User: The target is a gas vesicle protein from Pseudomonas: MQDHFLEGLISLVHNSPITFDITLTTPGGVIRGTLISTKEYFDRFAESFASAWPGEGGDVLRKSFNQWGDQRSVEGGFDAFVHLKNAHYLDGTGMFPVGPGVLWRGRVAEVSGYTLGQG

The starting design is a 72-residue minibinder: SSLSSEELAEQFIEQVASLIAEGASEEEIVKAVVDFLMENEDFFDVLQKQMPEILEKIKEKMEEAEEEAEAQ

Computed backbone of the complex, before any changes:
């Protein structure tokens, strides 16, 4: 069974400009970042990927991923994933990566626990 | 069965490189990239971690294809 409160937070960031700092426990580790909408994630992904694309077609890739994010934002099941910006994995030695965080995406069903930042 | 991060990266690079070698249009290559990501949602995480390496290999294949075309 999915966690209704986490799904509610995902829905809130999906339907508004509001974001939250959050820390998730996942099979890949403990990860901290800012909870963002599906649309914001794919817009940010589209820019990063298109800018790094080595050939022509970067603008087409950007538009394609923007459109895909828009479609995913109106489809049922948008809350099956949790999206983060500025994400870092936490361990006993610090946060990884060192420096700016990354975009991160994971399945809600694989989150075993979470805490909100700033509380 | 699920593929490892390295297997997904290799499969992605091979599919794109094959299209480049066949002279596929940029539109065809872009569609294949988008389709691969939609079929392999776990690959978003792999790409986040390995984007520079993966895209550098694709760049090398594009340069190889340009050199081959100019030699003809």
């Amino acid at each position: 069974m999915q966690d209704h409160f986490l799904e509610g937070l995902i829905s809130l960031v999906h339907n508004s400009p509001i974001t939250f700092d959050i820390t998730l426990t996942t099979p890949g580790g403990v990860i901290r970042g800012t909870l963002i909408s599906t649309k914001e994630y794919f817009d940010r992904f589209a820019e990063s990927f298109a800018s790094a694309w080595p050939g022509e077609g970067g603008d087409v890739l950007r538009k394609s991923f923007n459109q895909w994010g828009d479609q995913r934002s109106v489809e049922g099941g948008f809350d099956a994933f949790v999206h983060l910006k500025n994400a870092h994995y936490l361990d006993g030695t610090g946060m990884f990566p060192v420096g700016p965080g990354v975009l991160w995406r994971g399945r809600v069903a694989e989150v075993s626990g979470y805490t909100l930042g700033q509380g | 069965s699920s593929l490892s991060s390295e297997e997904l990266a290799e499969q992605f690079i091979e599919q794109v490189a094959s299209l480049i070698a066949e002279g596929a249009s940029e539109e065809e290559i872009v569609k294949a990239v988008v389709d691969f990501l939609m079929e392999n949602e776990d690959f978003f995480d792999v790409l986040q971690k390995q984007m520079p390496e993966i895209l550098e290999k694709i760049k090398e294949k594009m340069e190889e294809a340009e050199e081959e075309a100019e030699a003809q």

Where do they meet?

Expert: Binder helices 2 and 3 lie against a helical, largely aromatic target surface that includes F45, F49, W53, F65 and W68, with R72 and R105 alongside. All structures and outcomes here are model predictions, not measurements. Each step mutates the baseline, meaning the best binder so far.

User: Binder Q48 hydrogen-bonds to target Y41 and the L103 backbone. What does Q48M do?

Expert: Predicted binding is about the same, so the baseline stays. Methionine rests against target F45 and L103, perhaps making up for the lost hydrogen bonds with nonpolar contact.

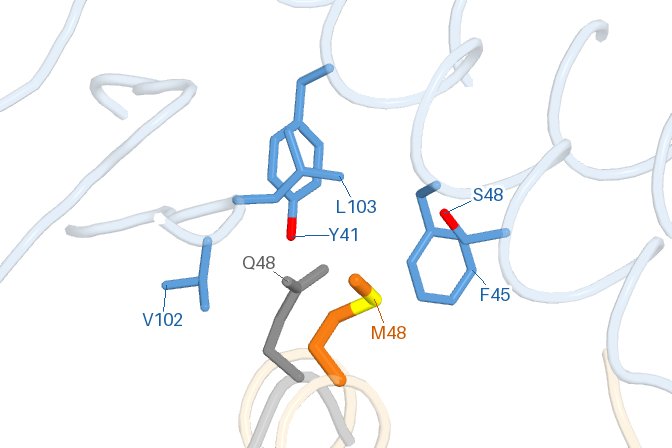
Q48M near target Y41, F45 and L103, with the old side chain gray, the new one orange and target residues blue. These views use one predicted model apiece and draw its polar contacts as dashes; only those that persist from model to model count as bonds in the text.

User: Binder L37 touches target F45 and F65, while L55 meets target F49, A52 and W53. What about L37F with L55M?

Expert: Predicted affinity rises, and this becomes the baseline. Both keep their partners, with F37 adding target F49 and M55 adding target P54. A broader ring and a longer, flexible chain may fill the surface better, though neither can be credited alone.

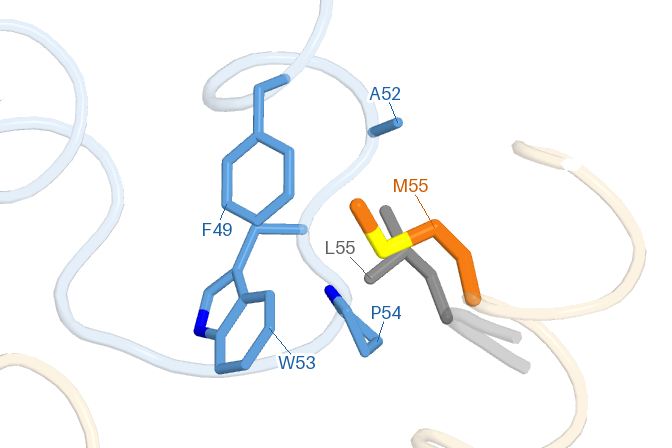
L55M beside target F49, A52, W53 and P54.

User: Binder E41 forms salt bridges with target R72 and R105. How does E41V fare?

Expert: The predicted effect is neutral, and E41 stays. Valine only grazes target F81, R105 and R107, suggesting that the bridges add little net benefit.

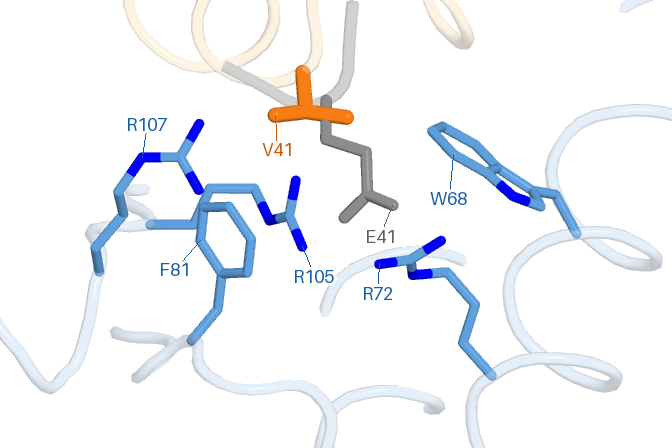
E41V near target R72, F81 and R105.

User: And V30T with D42N? V30 contacts target V60 and L61, and D42 pairs with target R107.

Expert: Expected affinity hardly moves, so neither is kept. Threonine, shaped like valine, holds the same contacts, while N42 has no lasting partner. This salt bridge also looks dispensable.

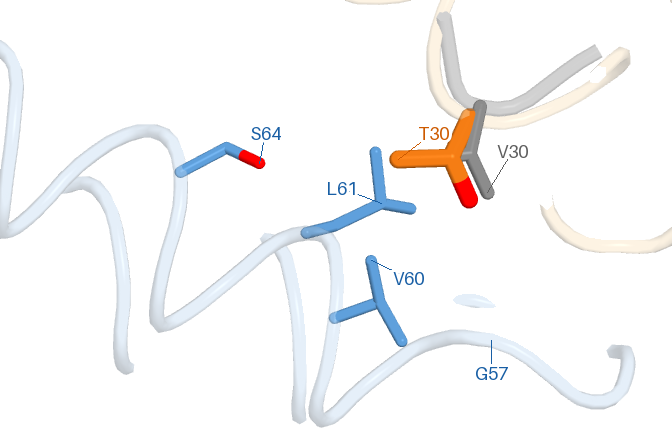
V30T beside target V60 and L61.

User: Binder D45 brushes target Y41, Y89, L103, W104 and R105. What follows from D45E?

Expert: Predicted binding is similar, and D45 remains. Glutamate only skims target Y89, W104 and R105, so extra length with the same charge seems to offer nothing.

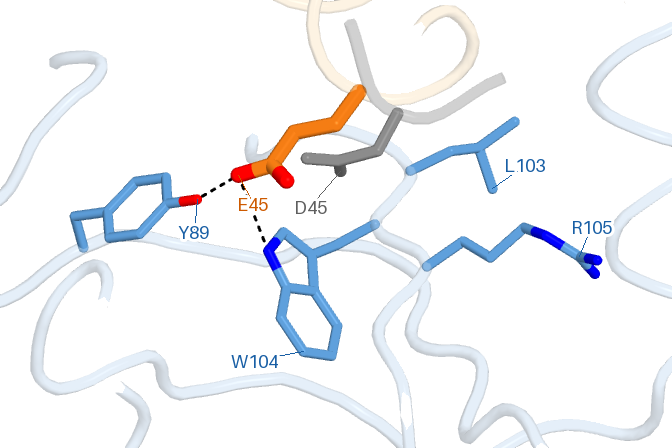
D45E near target Y89, W104 and R105.

User: What about F12Y with L47R? F12, in helix 1, grazes target F49, and L47 lies against target F45 and F49.

Expert: This is a far poorer predicted binder and is dropped. No reliable pose emerges, so new contacts are unknown. Burying arginine's charge among aromatic rings is a plausible cause, but F12Y could contribute.

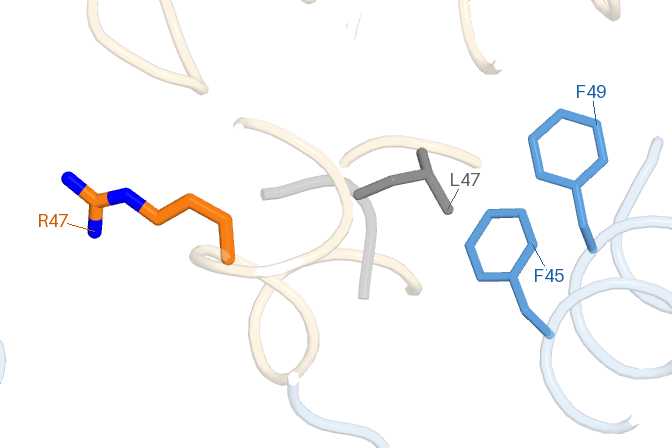
L47R, overlaid on the earlier design's pose, beside target F45 and F49.

User: Suppose F12Y comes with M55R, where methionine touches target F49, A52, W53 and P54?

Expert: Predicted affinity falls sharply, and the baseline stands. Again the binder cannot be placed with confidence. Arginine probably suits this nonpolar patch badly, although both steps share F12Y, so the blame is unresolved.

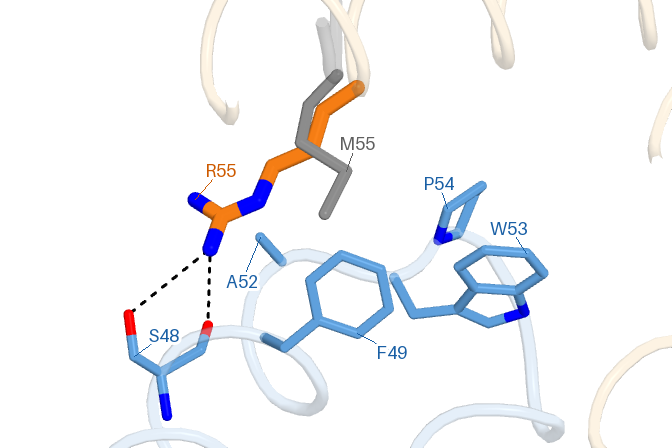
M55R near target F49, A52, W53 and P54.

User: Binder I29 contacts target W53, and F44 sits among target Y41, F42, F45, F65, W68 and R105. What do I29P and F44Y do?

Expert: Together they are expected to reduce affinity and are discarded. P29 loses its hold on target W53, while Y44 keeps every partner except F65. Proline may distort helix 2, or tyrosine's hydroxyl may be costly to bury.

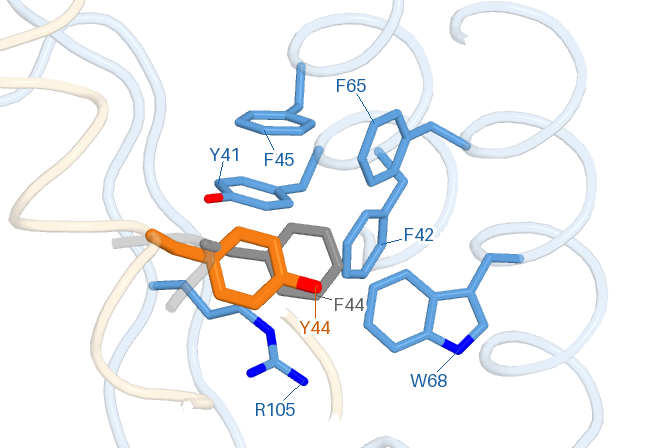
F44Y among target F42, F45, F65 and W68.

User: Binder E26 lies near the like-charged target E56 and hydrogen-bonds to the target's G57 backbone. What if E26D accompanies M55G, at the patch around target W53?

Expert: The predicted effect is strongly negative, so neither carries forward. There is no dependable pose to inspect. Glycine removes the nonpolar side chain and may loosen helix 3, while the shorter aspartate might miss the hydrogen bond.

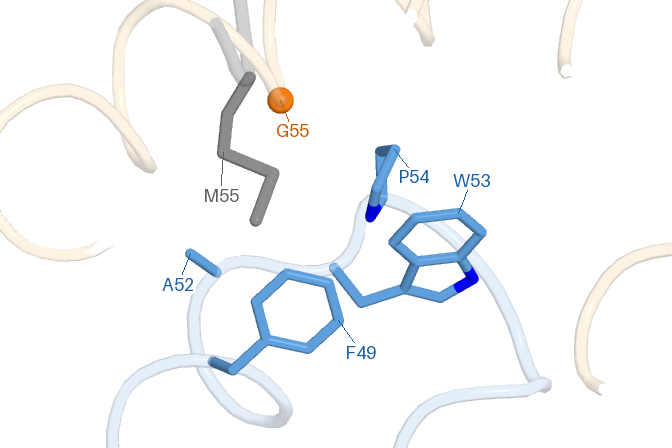
M55G beside target F49, A52, W53 and P54.

User: How about M55I at that patch, plus F37Y, where phenylalanine meets target F45, F49 and F65?

Expert: Predicted binding is weaker, leaving the baseline in place. Y37 keeps those partners, but I55 loses target P54, and binder L47 loses target F49. Either a buried hydroxyl or isoleucine's shorter, branched shape could be responsible.

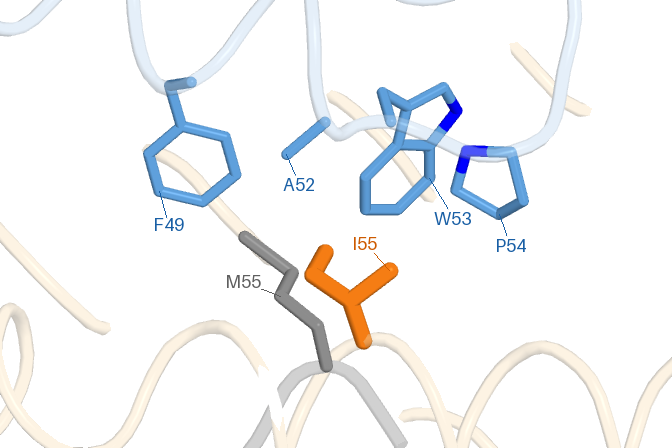
M55I near target F49, W53 and P54.

User: Binder V33 touches target F49, W53 and L61, and Q48 now rests on target F45 and L103. What about V33I with Q48L?

Expert: Predicted affinity holds level, and neither is adopted. I33 also reaches target F65 and L48 keeps the same partners, while binder K49 loses target Y89. The gains and losses may offset each other.

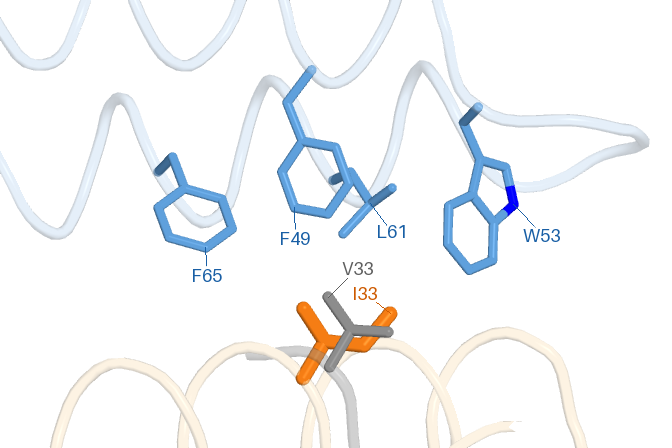
V33I among target F49, W53, L61 and F65.

User: And V16Q with K49R? V16, in helix 1, skims target W53, and K49 hydrogen-bonds to target Y89.

Expert: The pair makes little predicted difference and is left out. Q16 settles against target W53, while R49 only brushes target Y89. Both positions may be peripheral, or their effects may cancel.

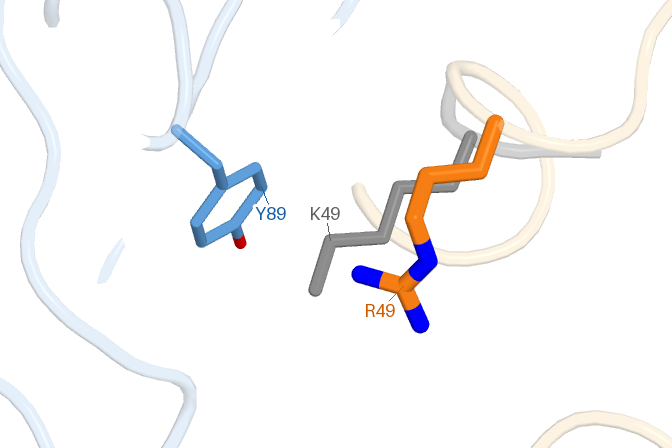
K49R beside target Y89.

User: Binder M51 contacts target S48, F49 and A52, and I58 contacts target W53 and P54. What do M51D and I58V do?

Expert: They give a poorer predicted binder, which is set aside. V58 retains its partners, but D51 has no stable contact. A short, charged residue likely fits this mostly nonpolar spot badly, though the smaller valine may also matter.

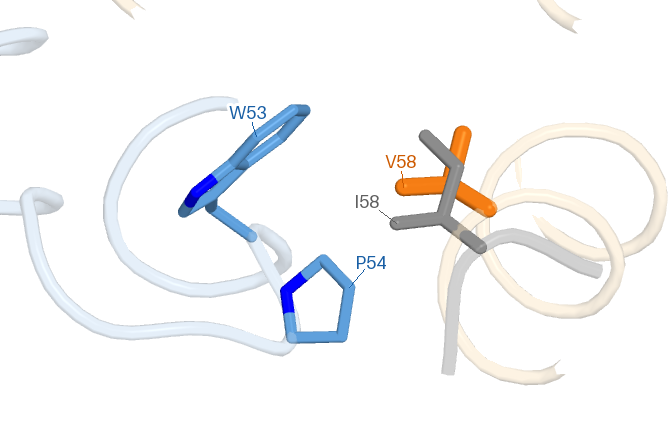
I58V beside target W53 and P54.

User: What about L47Y with Q48M? L47 meets target F45 and F49, and Q48 meets target F45 and L103.

Expert: Predicted binding is stronger, and both join the baseline. Their partners are unchanged, and binder M51 loses target S48 and F49, so the contacts do not explain the gain. Q48M alone is neutral on the starting design, which hints at the tyrosine ring or the combination.

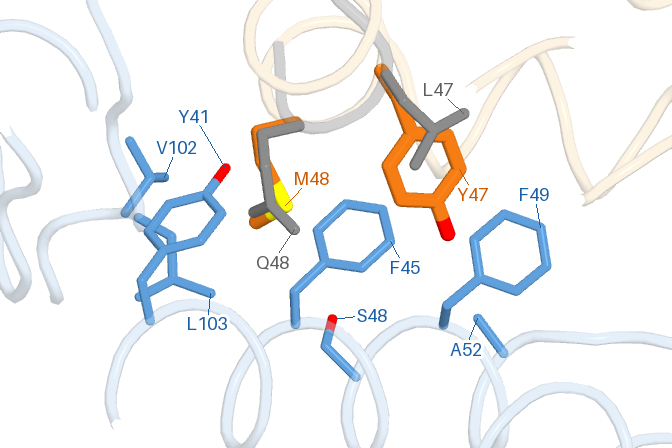
L47Y and Q48M near target F45, F49 and L103.

User: Binder D45 now lies against target W104. How does D45N fare?

Expert: It is expected to enhance affinity greatly, making a new baseline. N45 keeps target W104 and hydrogen-bonds to the target's R105 backbone, while binder M48 gains target V102. The likely reason is that an amide can donate a hydrogen bond, which the carboxylates of aspartate and glutamate cannot.

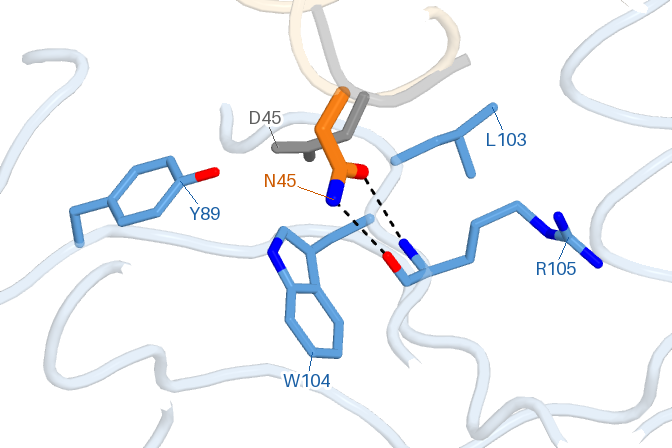
D45N beside target W104 and R105.

User: Binder M38 leans on target W68. What does M38K do?

Expert: Predicted affinity is essentially unchanged, so M38 stays. Lysine also contacts target W68, probably through the hydrocarbon part of its chain.

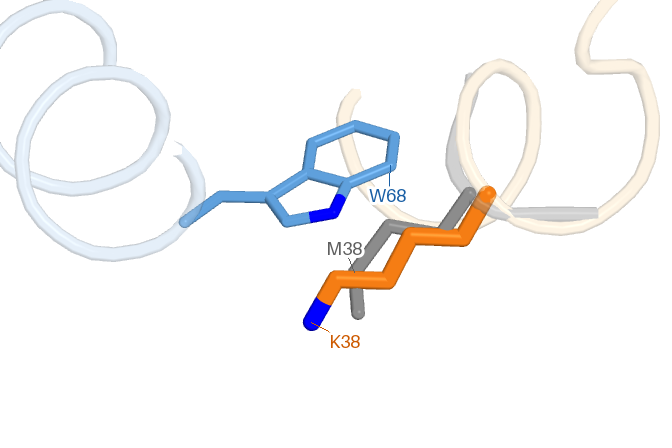
M38K beside target W68.

User: And E41R with K59N? E41 bridges to target R72 and R105, and K59 touches target P54.

Expert: The predicted effect is neutral, and the baseline holds. R41 rests on target W68, close to both target arginines, and N59 keeps target P54. Tolerance of a reversed charge again suggests that these bridges matter little.

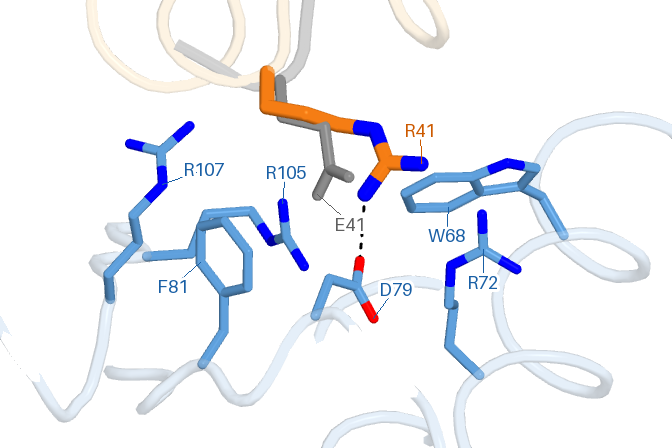
E41R near target W68, R72 and R105.

User: Which design is best overall?

Expert: The one carrying L37F, D45N, L47Y, Q48M and L55M, a far better predicted binder than the start: SSLSSEELAEQFIEQVASLIAEGASEEEIVKAVVDFFMENEDFFNVYMKQMPEIMEKIKEKMEEAEEEAEAQ

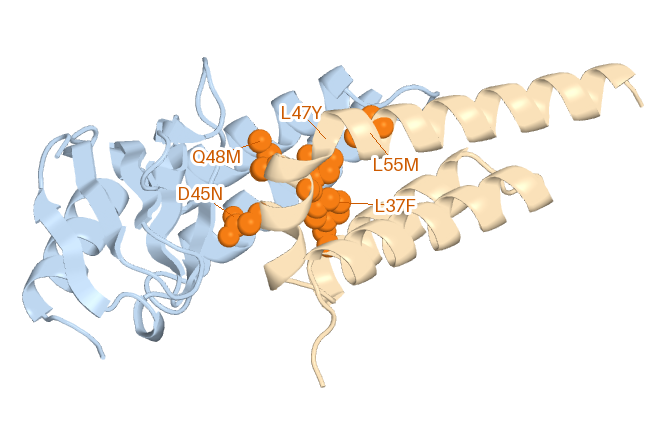
The final complex, with the target pale blue, the binder pale orange and side chains that differ from the start as orange spheres.

User: What does this target want from a binder?

Expert: The predictions favor broad nonpolar coverage. Binder F37, F44 and Y47 set aromatic rings around target F45, flexible M48 reaches target V102 and L103, and binder I29, V33, M55 and I58 surround target W53. The clearest single gain is a neutral amide at binder position 45, bonded to the target backbone. Binder positions 38, 41 and 42 appear tolerant, and their salt bridges, where present, seem optional.

The predictions disfavor designs with charge at binder positions 47, 51 or 55, glycine or isoleucine at 55, proline at 29, or tyrosine at 37 or 44. Each of those warnings comes from paired mutations, so none is established alone.